Biochemist: Which surface of the target, a Stenotrophomonas lysozyme, does this 75-residue minibinder cover?

Target: MAQITPQQAGGVNVVAFLDMLAWSEGTDNGKQSTKDRGYDVIVGGQLFNGYRDHPRVLVDLPKLKIQSTGAGRYQLLRRYYDAYKKTLGLKDFSPLSQDLIALQQIRERRALPLIQAGKIPEAIKAVRNIWASLPGAGYGQHEHKLADLLAVYRKAGGTVAP

Starting binder: DEEDEAAWNSLSADARRRLLEFLGDDYNADPEEIGRLVRIVRDKNAPADLKSELRHVFRKAFGYDGAARILREIR

Backbone model:
Amino acid sequence: MAQITPQQAGGVNVVAFLDMLAWSEGTDNGKQSTKDRGYDVIVGGQLFNGYRDHPRVLVDLPKLKIQSTGAGRYQLLRRYYDAYKKTLGLKDFSPLSQDLIALQQIRERRALPLIQAGKIPEAIKAVRNIWASLPGAGYGQHEHKLADLLAVYRKAGGTVAP
Amino acid sequence: DEEDEAAWNSLSADARRRLLEFLGDDYNADPEEIGRLVRIVRDKNAPADLKSELRHVFRKAFGYDGAARILREIR
């Protein structure tokens, strides 16, 4: 479960949506090893210690022969952490800081009102360019099915509008 | 690699700047490595799983619409 409270996030649906995102990114899915609900996971599944800063670890993507810096519960890239840290005035990469960045990204895509209203398929479509594990990519990549994401969201306490 | 460098140099100045801005920090990619990615985009025989992973990287770096646009420009 995300560390941001429903009051801080703008409702129970928003917290459940964050939990759905973590499941979709594979950091908090009952299968990934973690000491802290996915907040300490780097791309590739290894863990990092301490939340003073983004870990900035370069992990090889062997097929493309480049590296990735994805880290934390929502797999934030190093460059985006540096930008959001400045914009939001954050001092660390704590679980709350990670949640606040994801929330800000949701707000920027105008998905926050959709989530609060339980319009979850619409919210997923609005944010899928941030989290490519979400359905609708259409490039032959294996994506999670919408039905599975909705089930996870509901299990996390979220309400889907009729 | 000379072919990677040639692919990089074949891009417009604007495409080179955007690719380096969005892939340089996030994926620690230098001009030659980006050139190799460009060659993968242009190779109709590249394995489907390789192209899928490349599209994932571009979508994460540029967004859905931005990735479609830059991939079209590279081609």

Structural biologist: A binder loop and two helices cover the target's Leu61 to Thr69 stretch and nearby Leu77 to Tyr80. The binder's fourth and fifth helices reach target Asn129 to Tyr139. None of these binders has been made or assayed; structures and outcomes alike are computed.

Biochemist: Call the best design so far the template. What do Arg36Asn and Leu50Gln do to the starting one?

Structural biologist: Computed binding goes up, and this candidate becomes the template. Binder Asn36 keeps arginine's hydrogen bond to the target's Leu64 backbone but releases Lys65. Binder Gln50 trades leucine's packing for a hydrogen bond to the target's Lys63 backbone. Amides may suit this exposed backbone, though neither change is isolated.

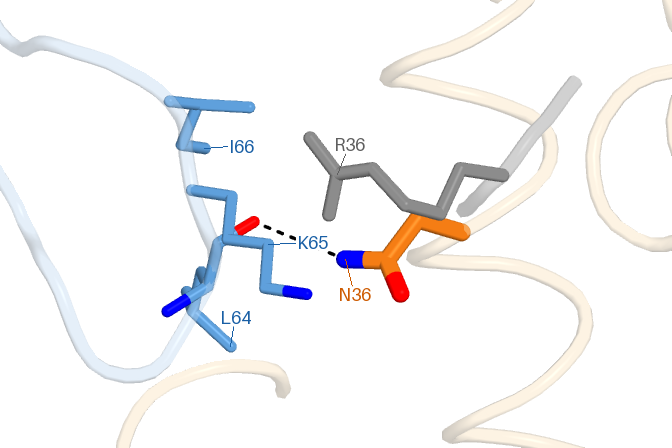
Arg36Asn beside target Leu64, Lys65 and Ile66, with the old side chain gray, the new orange and target residues blue. The close-ups each come from a single predicted structure, whose polar contacts are dashed; the text goes by what most predictions agree on, which may be fewer bonds.

Biochemist: What about Asp26Tyr, Leu54Tyr and Arg59Gln?

Structural biologist: Computed binding drops sharply, with no reliable placement. In the template, binder Asp26 hydrogen-bonds to target Thr69 and the Arg78 and Arg79 backbone, binder Leu54 touches target Leu64, and binder Arg59 pairs with target Glu143. Tyrosine may be too bulky for aspartate's polar niche.

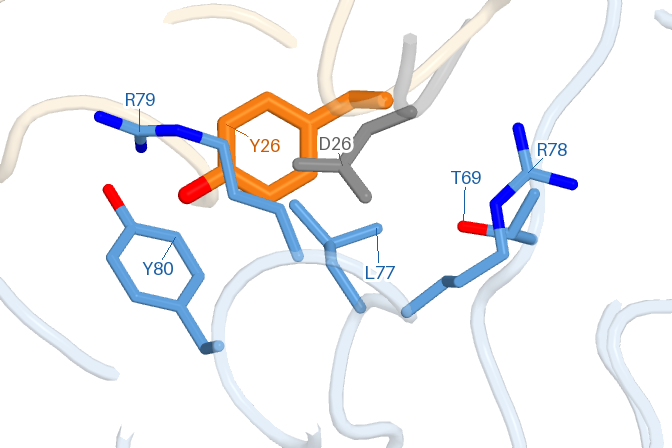
Asp26Tyr overlaid on the template's pose, near target Thr69, Arg78 and Arg79.

Biochemist: And Phe22Leu, Asn28His and Glu33Val?

Structural biologist: This candidate is predicted to bind much more weakly. Binder Leu22 and Val33 settle against target Arg79 and Ile66 respectively, but binder His28 lacks asparagine's hydrogen bond to target Gln67. Binder Lys60 also loses a salt bridge to target Glu25. The polar losses may outweigh the added packing.

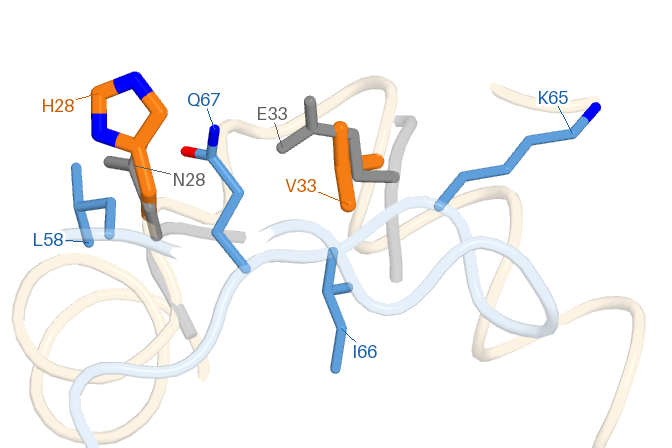
Asn28His and Glu33Val with target Leu58, Lys65, Ile66 and Gln67.

Biochemist: How do Ile40Asn, Val57Leu and Tyr64His fare?

Structural biologist: Computed binding falls steeply, and the complex is uncertain. The template's Val57 touches target Leu64, which its Ile40 grazes, while its Tyr64 lies against target Arg128, Asn129 and Gly136. Both patches could be disturbed.

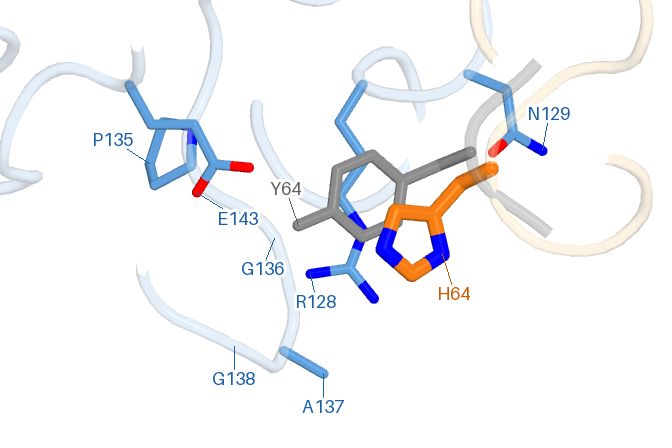
Tyr64His superimposed on the template's pose, near target Arg128, Asn129 and Glu143.

Biochemist: Phe22Asp, Asp25Asn and Glu53Val?

Structural biologist: Predicted binding is far weaker, without a dependable structure. Neutralizing binder Asp25 removes the charge that pairs with target Arg78, and valine may not reproduce binder Glu53's packing against target Lys63 and Leu64.

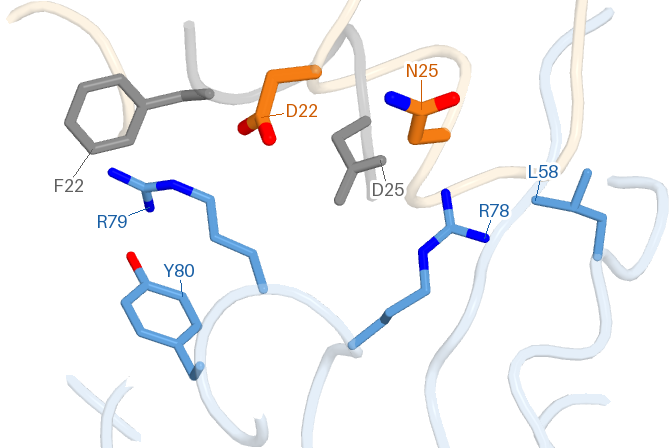
Asp25Asn and Phe22Asp overlaid on the template's pose, beside target Arg78, Arg79 and Tyr80.

Biochemist: What happens with Asp30Thr, Arg55His and His56Tyr?

Structural biologist: The candidate is predicted to bind more tightly and becomes the template. Binder Tyr56 retains histidine's contact with target Ala132, adds Ser133 and hydrogen-bonds to Glu25, plausibly through its longer reach. Binder His55 meets target Tyr139, where arginine has no stable partner. Binder position 30 stays unengaged. The gain belongs to the set.

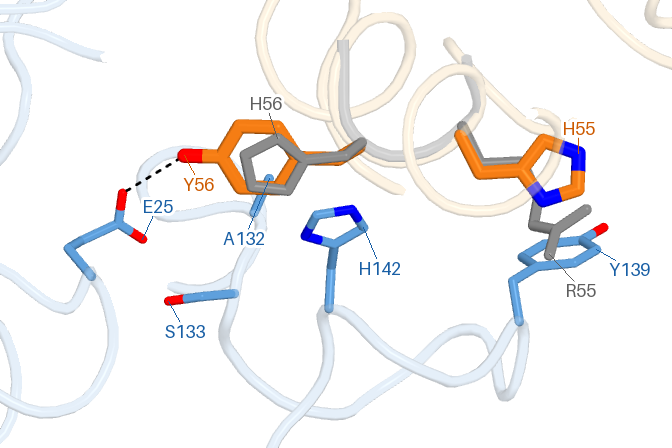
His56Tyr and Arg55His with target Glu25, Ala132, Ser133 and Tyr139.

Biochemist: And Tyr27Phe with Lys44Pro?

Structural biologist: Computed binding goes down. Binder Phe27 keeps most of tyrosine's contacts but loses target Leu61. Binder position 44 has no lasting target contact either way, though proline could alter its loop.

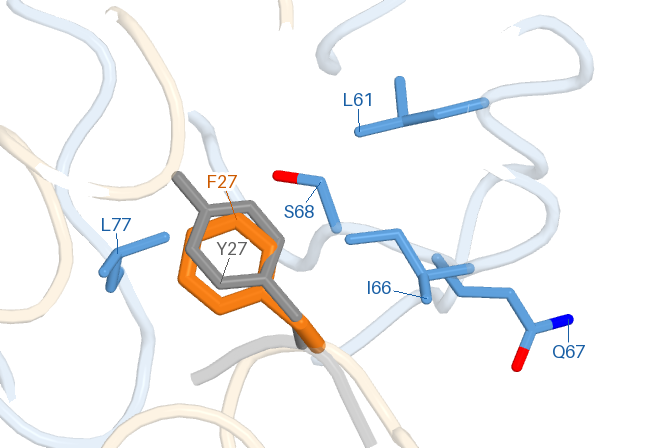
Tyr27Phe among target Leu61, Ile66, Gln67, Ser68 and Leu77.

Biochemist: What of His55Arg and Lys60Glu?

Structural biologist: That candidate is expected to bind more weakly. Binder Arg55 lets go of target Tyr139. Binder Glu60 loses lysine's hydrogen bond to the target's Gln75 backbone and sits near target Glu25, probably repelling it.

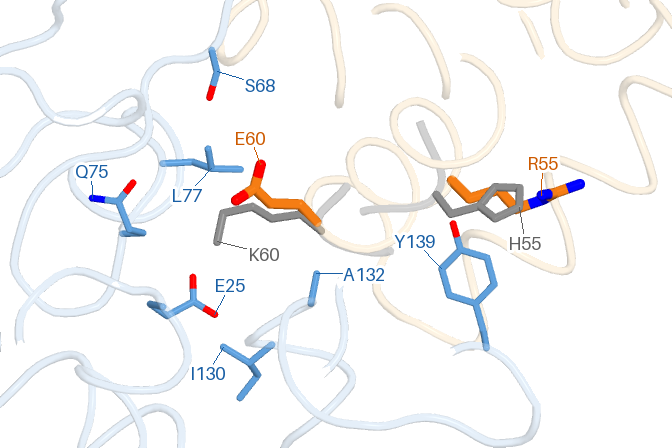
Lys60Glu and His55Arg with target Glu25, Gln75, Leu77 and Tyr139.

Biochemist: Glu21Asp, Tyr27Phe and Glu53Ala?

Structural biologist: Computed binding declines. Binder Ala53 still touches target Leu64 but cannot form glutamate's salt bridge with target Lys63, a plausible cost. Binder Phe27 again misses target Leu61, while binder position 21 remains peripheral.

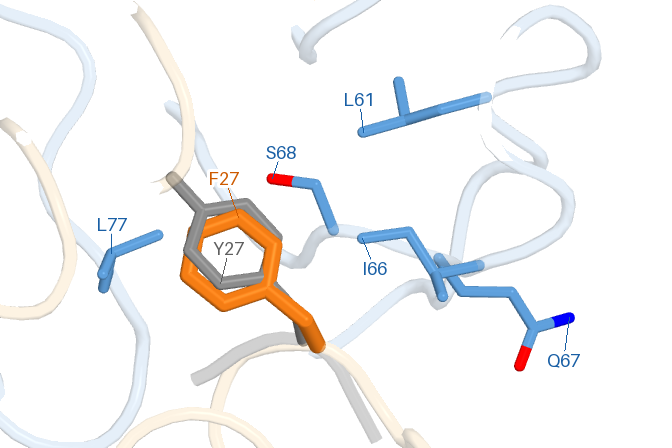
Tyr27Phe beside target Leu61, Ile66 and Leu77.

Biochemist: How about Asn28Gly and His55Val?

Structural biologist: Predicted binding weakens. Lacking a side chain, binder Gly28 gives up the hydrogen bond to target Gln67 and most contact with target Leu58. Binder Val55 still reaches target Tyr139, but binder Arg59 loses its bond to the target's Ala132 backbone.

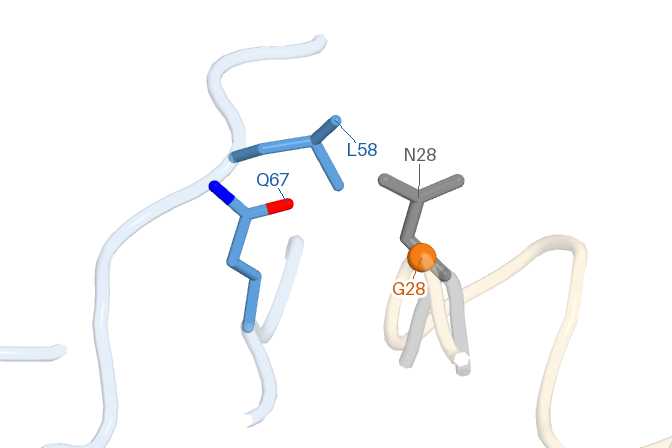
Asn28Gly with target Leu58 and Gln67.

Biochemist: And Tyr27Phe, Asn28Gly and Glu53Ala together?

Structural biologist: Computed binding goes far down, leaving no trustworthy arrangement. Removing the side chains that bond to target Gln67 and Lys63 may loosen two attachments at once.

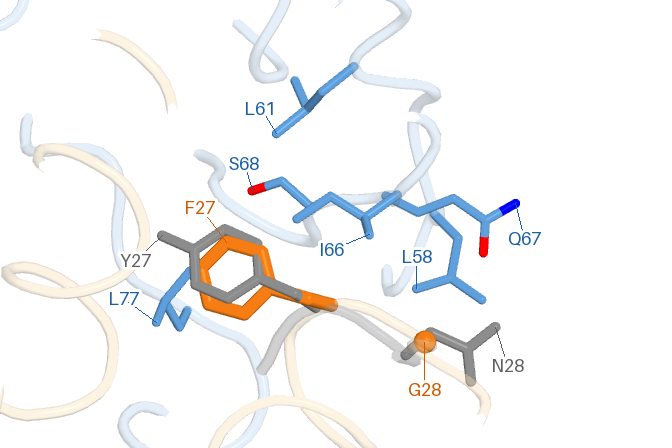
Tyr27Phe and Asn28Gly near target Leu58, Leu61 and Gln67.

Biochemist: What do Leu37Glu, Gln50Trp and Glu53Met give?

Structural biologist: Much weaker predicted binding, and the binder cannot be placed reliably. Binder Glu37 would put charge against the target's hydrophobic Leu64 and Ile66, where leucine fits. The other changes replace two polar partners of target Lys63. Any could contribute.

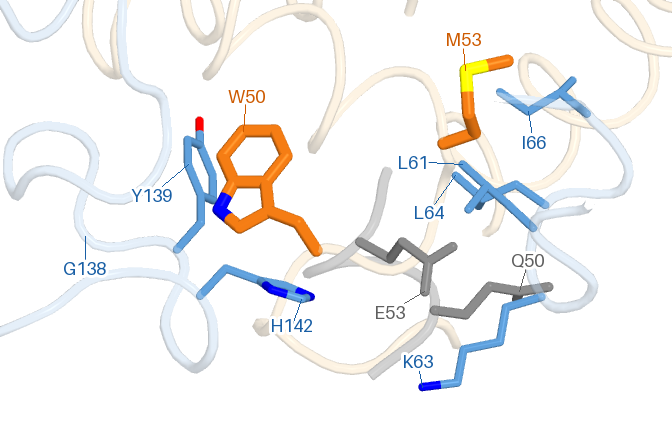
Glu53Met and Gln50Trp laid over the template's pose, near target Lys63 and Leu64.

Biochemist: Tyr27Val with Tyr56His?

Structural biologist: Computed binding falls a long way. Binder Val27 keeps the backbone pairing with target Gln67 but loses Leu61, Ile66, Ser68 and Leu77. Binder His56 loses target Glu25 and Ser133. Both replacements seem too short for their sites.

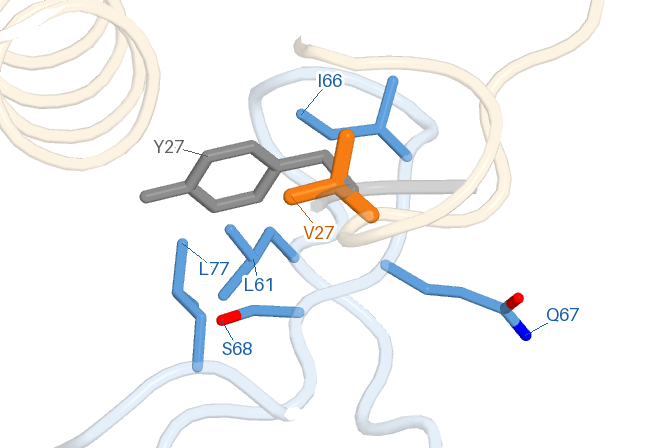
Tyr27Val among target Leu61, Ile66, Gln67, Ser68 and Leu77.

Biochemist: What about Ser52Asn and Lys60Trp?

Structural biologist: The candidate is predicted to bind far more weakly. Binder Trp60 adds contacts with target Glu25, Trp131 and Ala132 but forfeits the hydrogen bond to the Gln75 backbone. Binder Asn52 only skims target His142, which serine rests against. Bulk may be a poor substitute for lysine's charged tip.

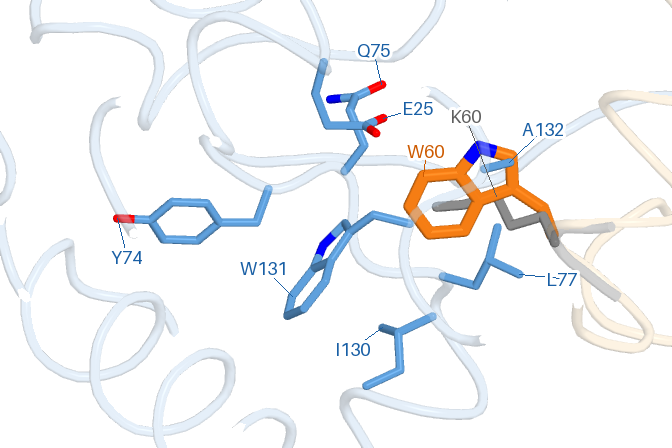
Lys60Trp with target Glu25, Gln75, Leu77 and Trp131.

Biochemist: And Leu37Phe with Val57Asp?

Structural biologist: Computed binding goes down, and the binder shifts. Its Phe37 retains contact with target Leu64 and Ile66, but its Asp57 meets target Leu61 instead of Leu64, and its Asp26 loses a salt bridge to target Arg79. Charge probably suits this hydrophobic patch poorly.

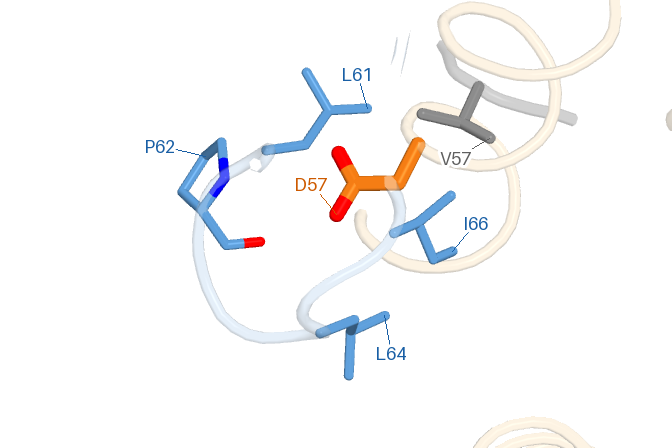
Val57Asp beside target Leu61, Pro62, Leu64 and Ile66.

Biochemist: How do Tyr27Phe, Asn28Gly and Glu33Ala fare?

Structural biologist: Computed binding goes up, making this the template. Binder Phe27 and Gly28 shed contacts as before, and binder position 33 still only brushes target Lys65 and Ile66. Elsewhere, binder Asp26 gains a hydrogen bond to target Thr69 and contact with Arg78, and binder Ile40 meets target Leu64. The loop may settle better, but the contacts don't fully explain the gain. The same loop changes fare far worse alongside Glu53Ala, so their context seems to matter.

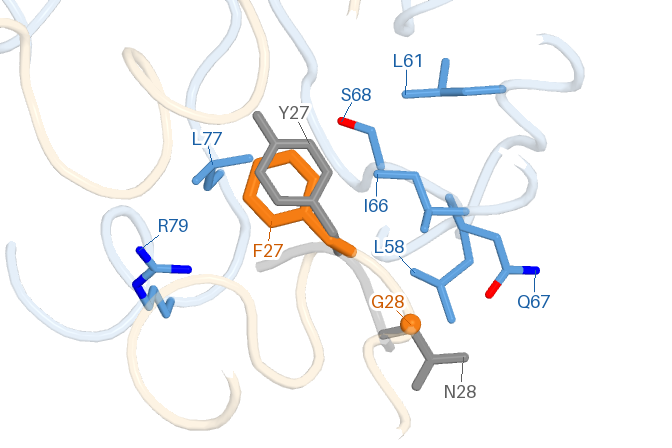
Tyr27Phe and Asn28Gly with target Leu58, Ile66, Gln67 and Leu77.

Biochemist: Which design is best overall?

Structural biologist: That one, predicted to bind far more tightly than the start, with a confidently modelled interface. It carries Tyr27Phe, Asn28Gly, Asp30Thr, Glu33Ala, Arg36Asn, Leu50Gln, Arg55His and His56Tyr.

Final binder: DEEDEAAWNSLSADARRRLLEFLGDDFGATPEAIGNLVRIVRDKNAPADQKSELHYVFRKAFGYDGAARILREIR

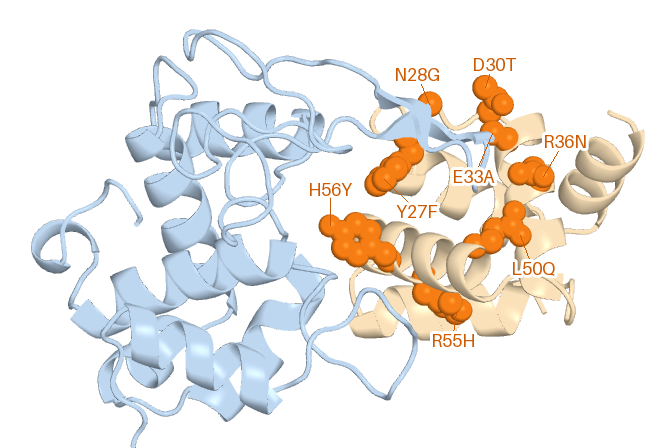
The final complex, with the target pale blue, the binder pale orange and side chains that differ from the start as orange spheres.

Biochemist: So what does this target want from a binder?

Structural biologist: The changes come in groups, so individual preferences are inferences. In the binder's loop, the predictions favor aspartate at 26 for target Thr69, Arg78 and Arg79, and an aromatic ring at 27 against target Ile66 and Leu77. Around target Leu64, they favor the binder's hydrophobic Leu37, Ile40, Leu54 and Val57, bordered by amides at 36 and 50 for the target backbone and glutamate at 53 beside target Lys63. Further along, they favor binder Tyr56 reaching target Glu25, binder Lys60 bonding to the target's Gln75 backbone, and binder Tyr64 against target Asn129. They disfavor charge in the hydrophobic patch, an acid near target Glu25, shrinking the aromatic anchors, and trading well-placed polar contacts for bulk.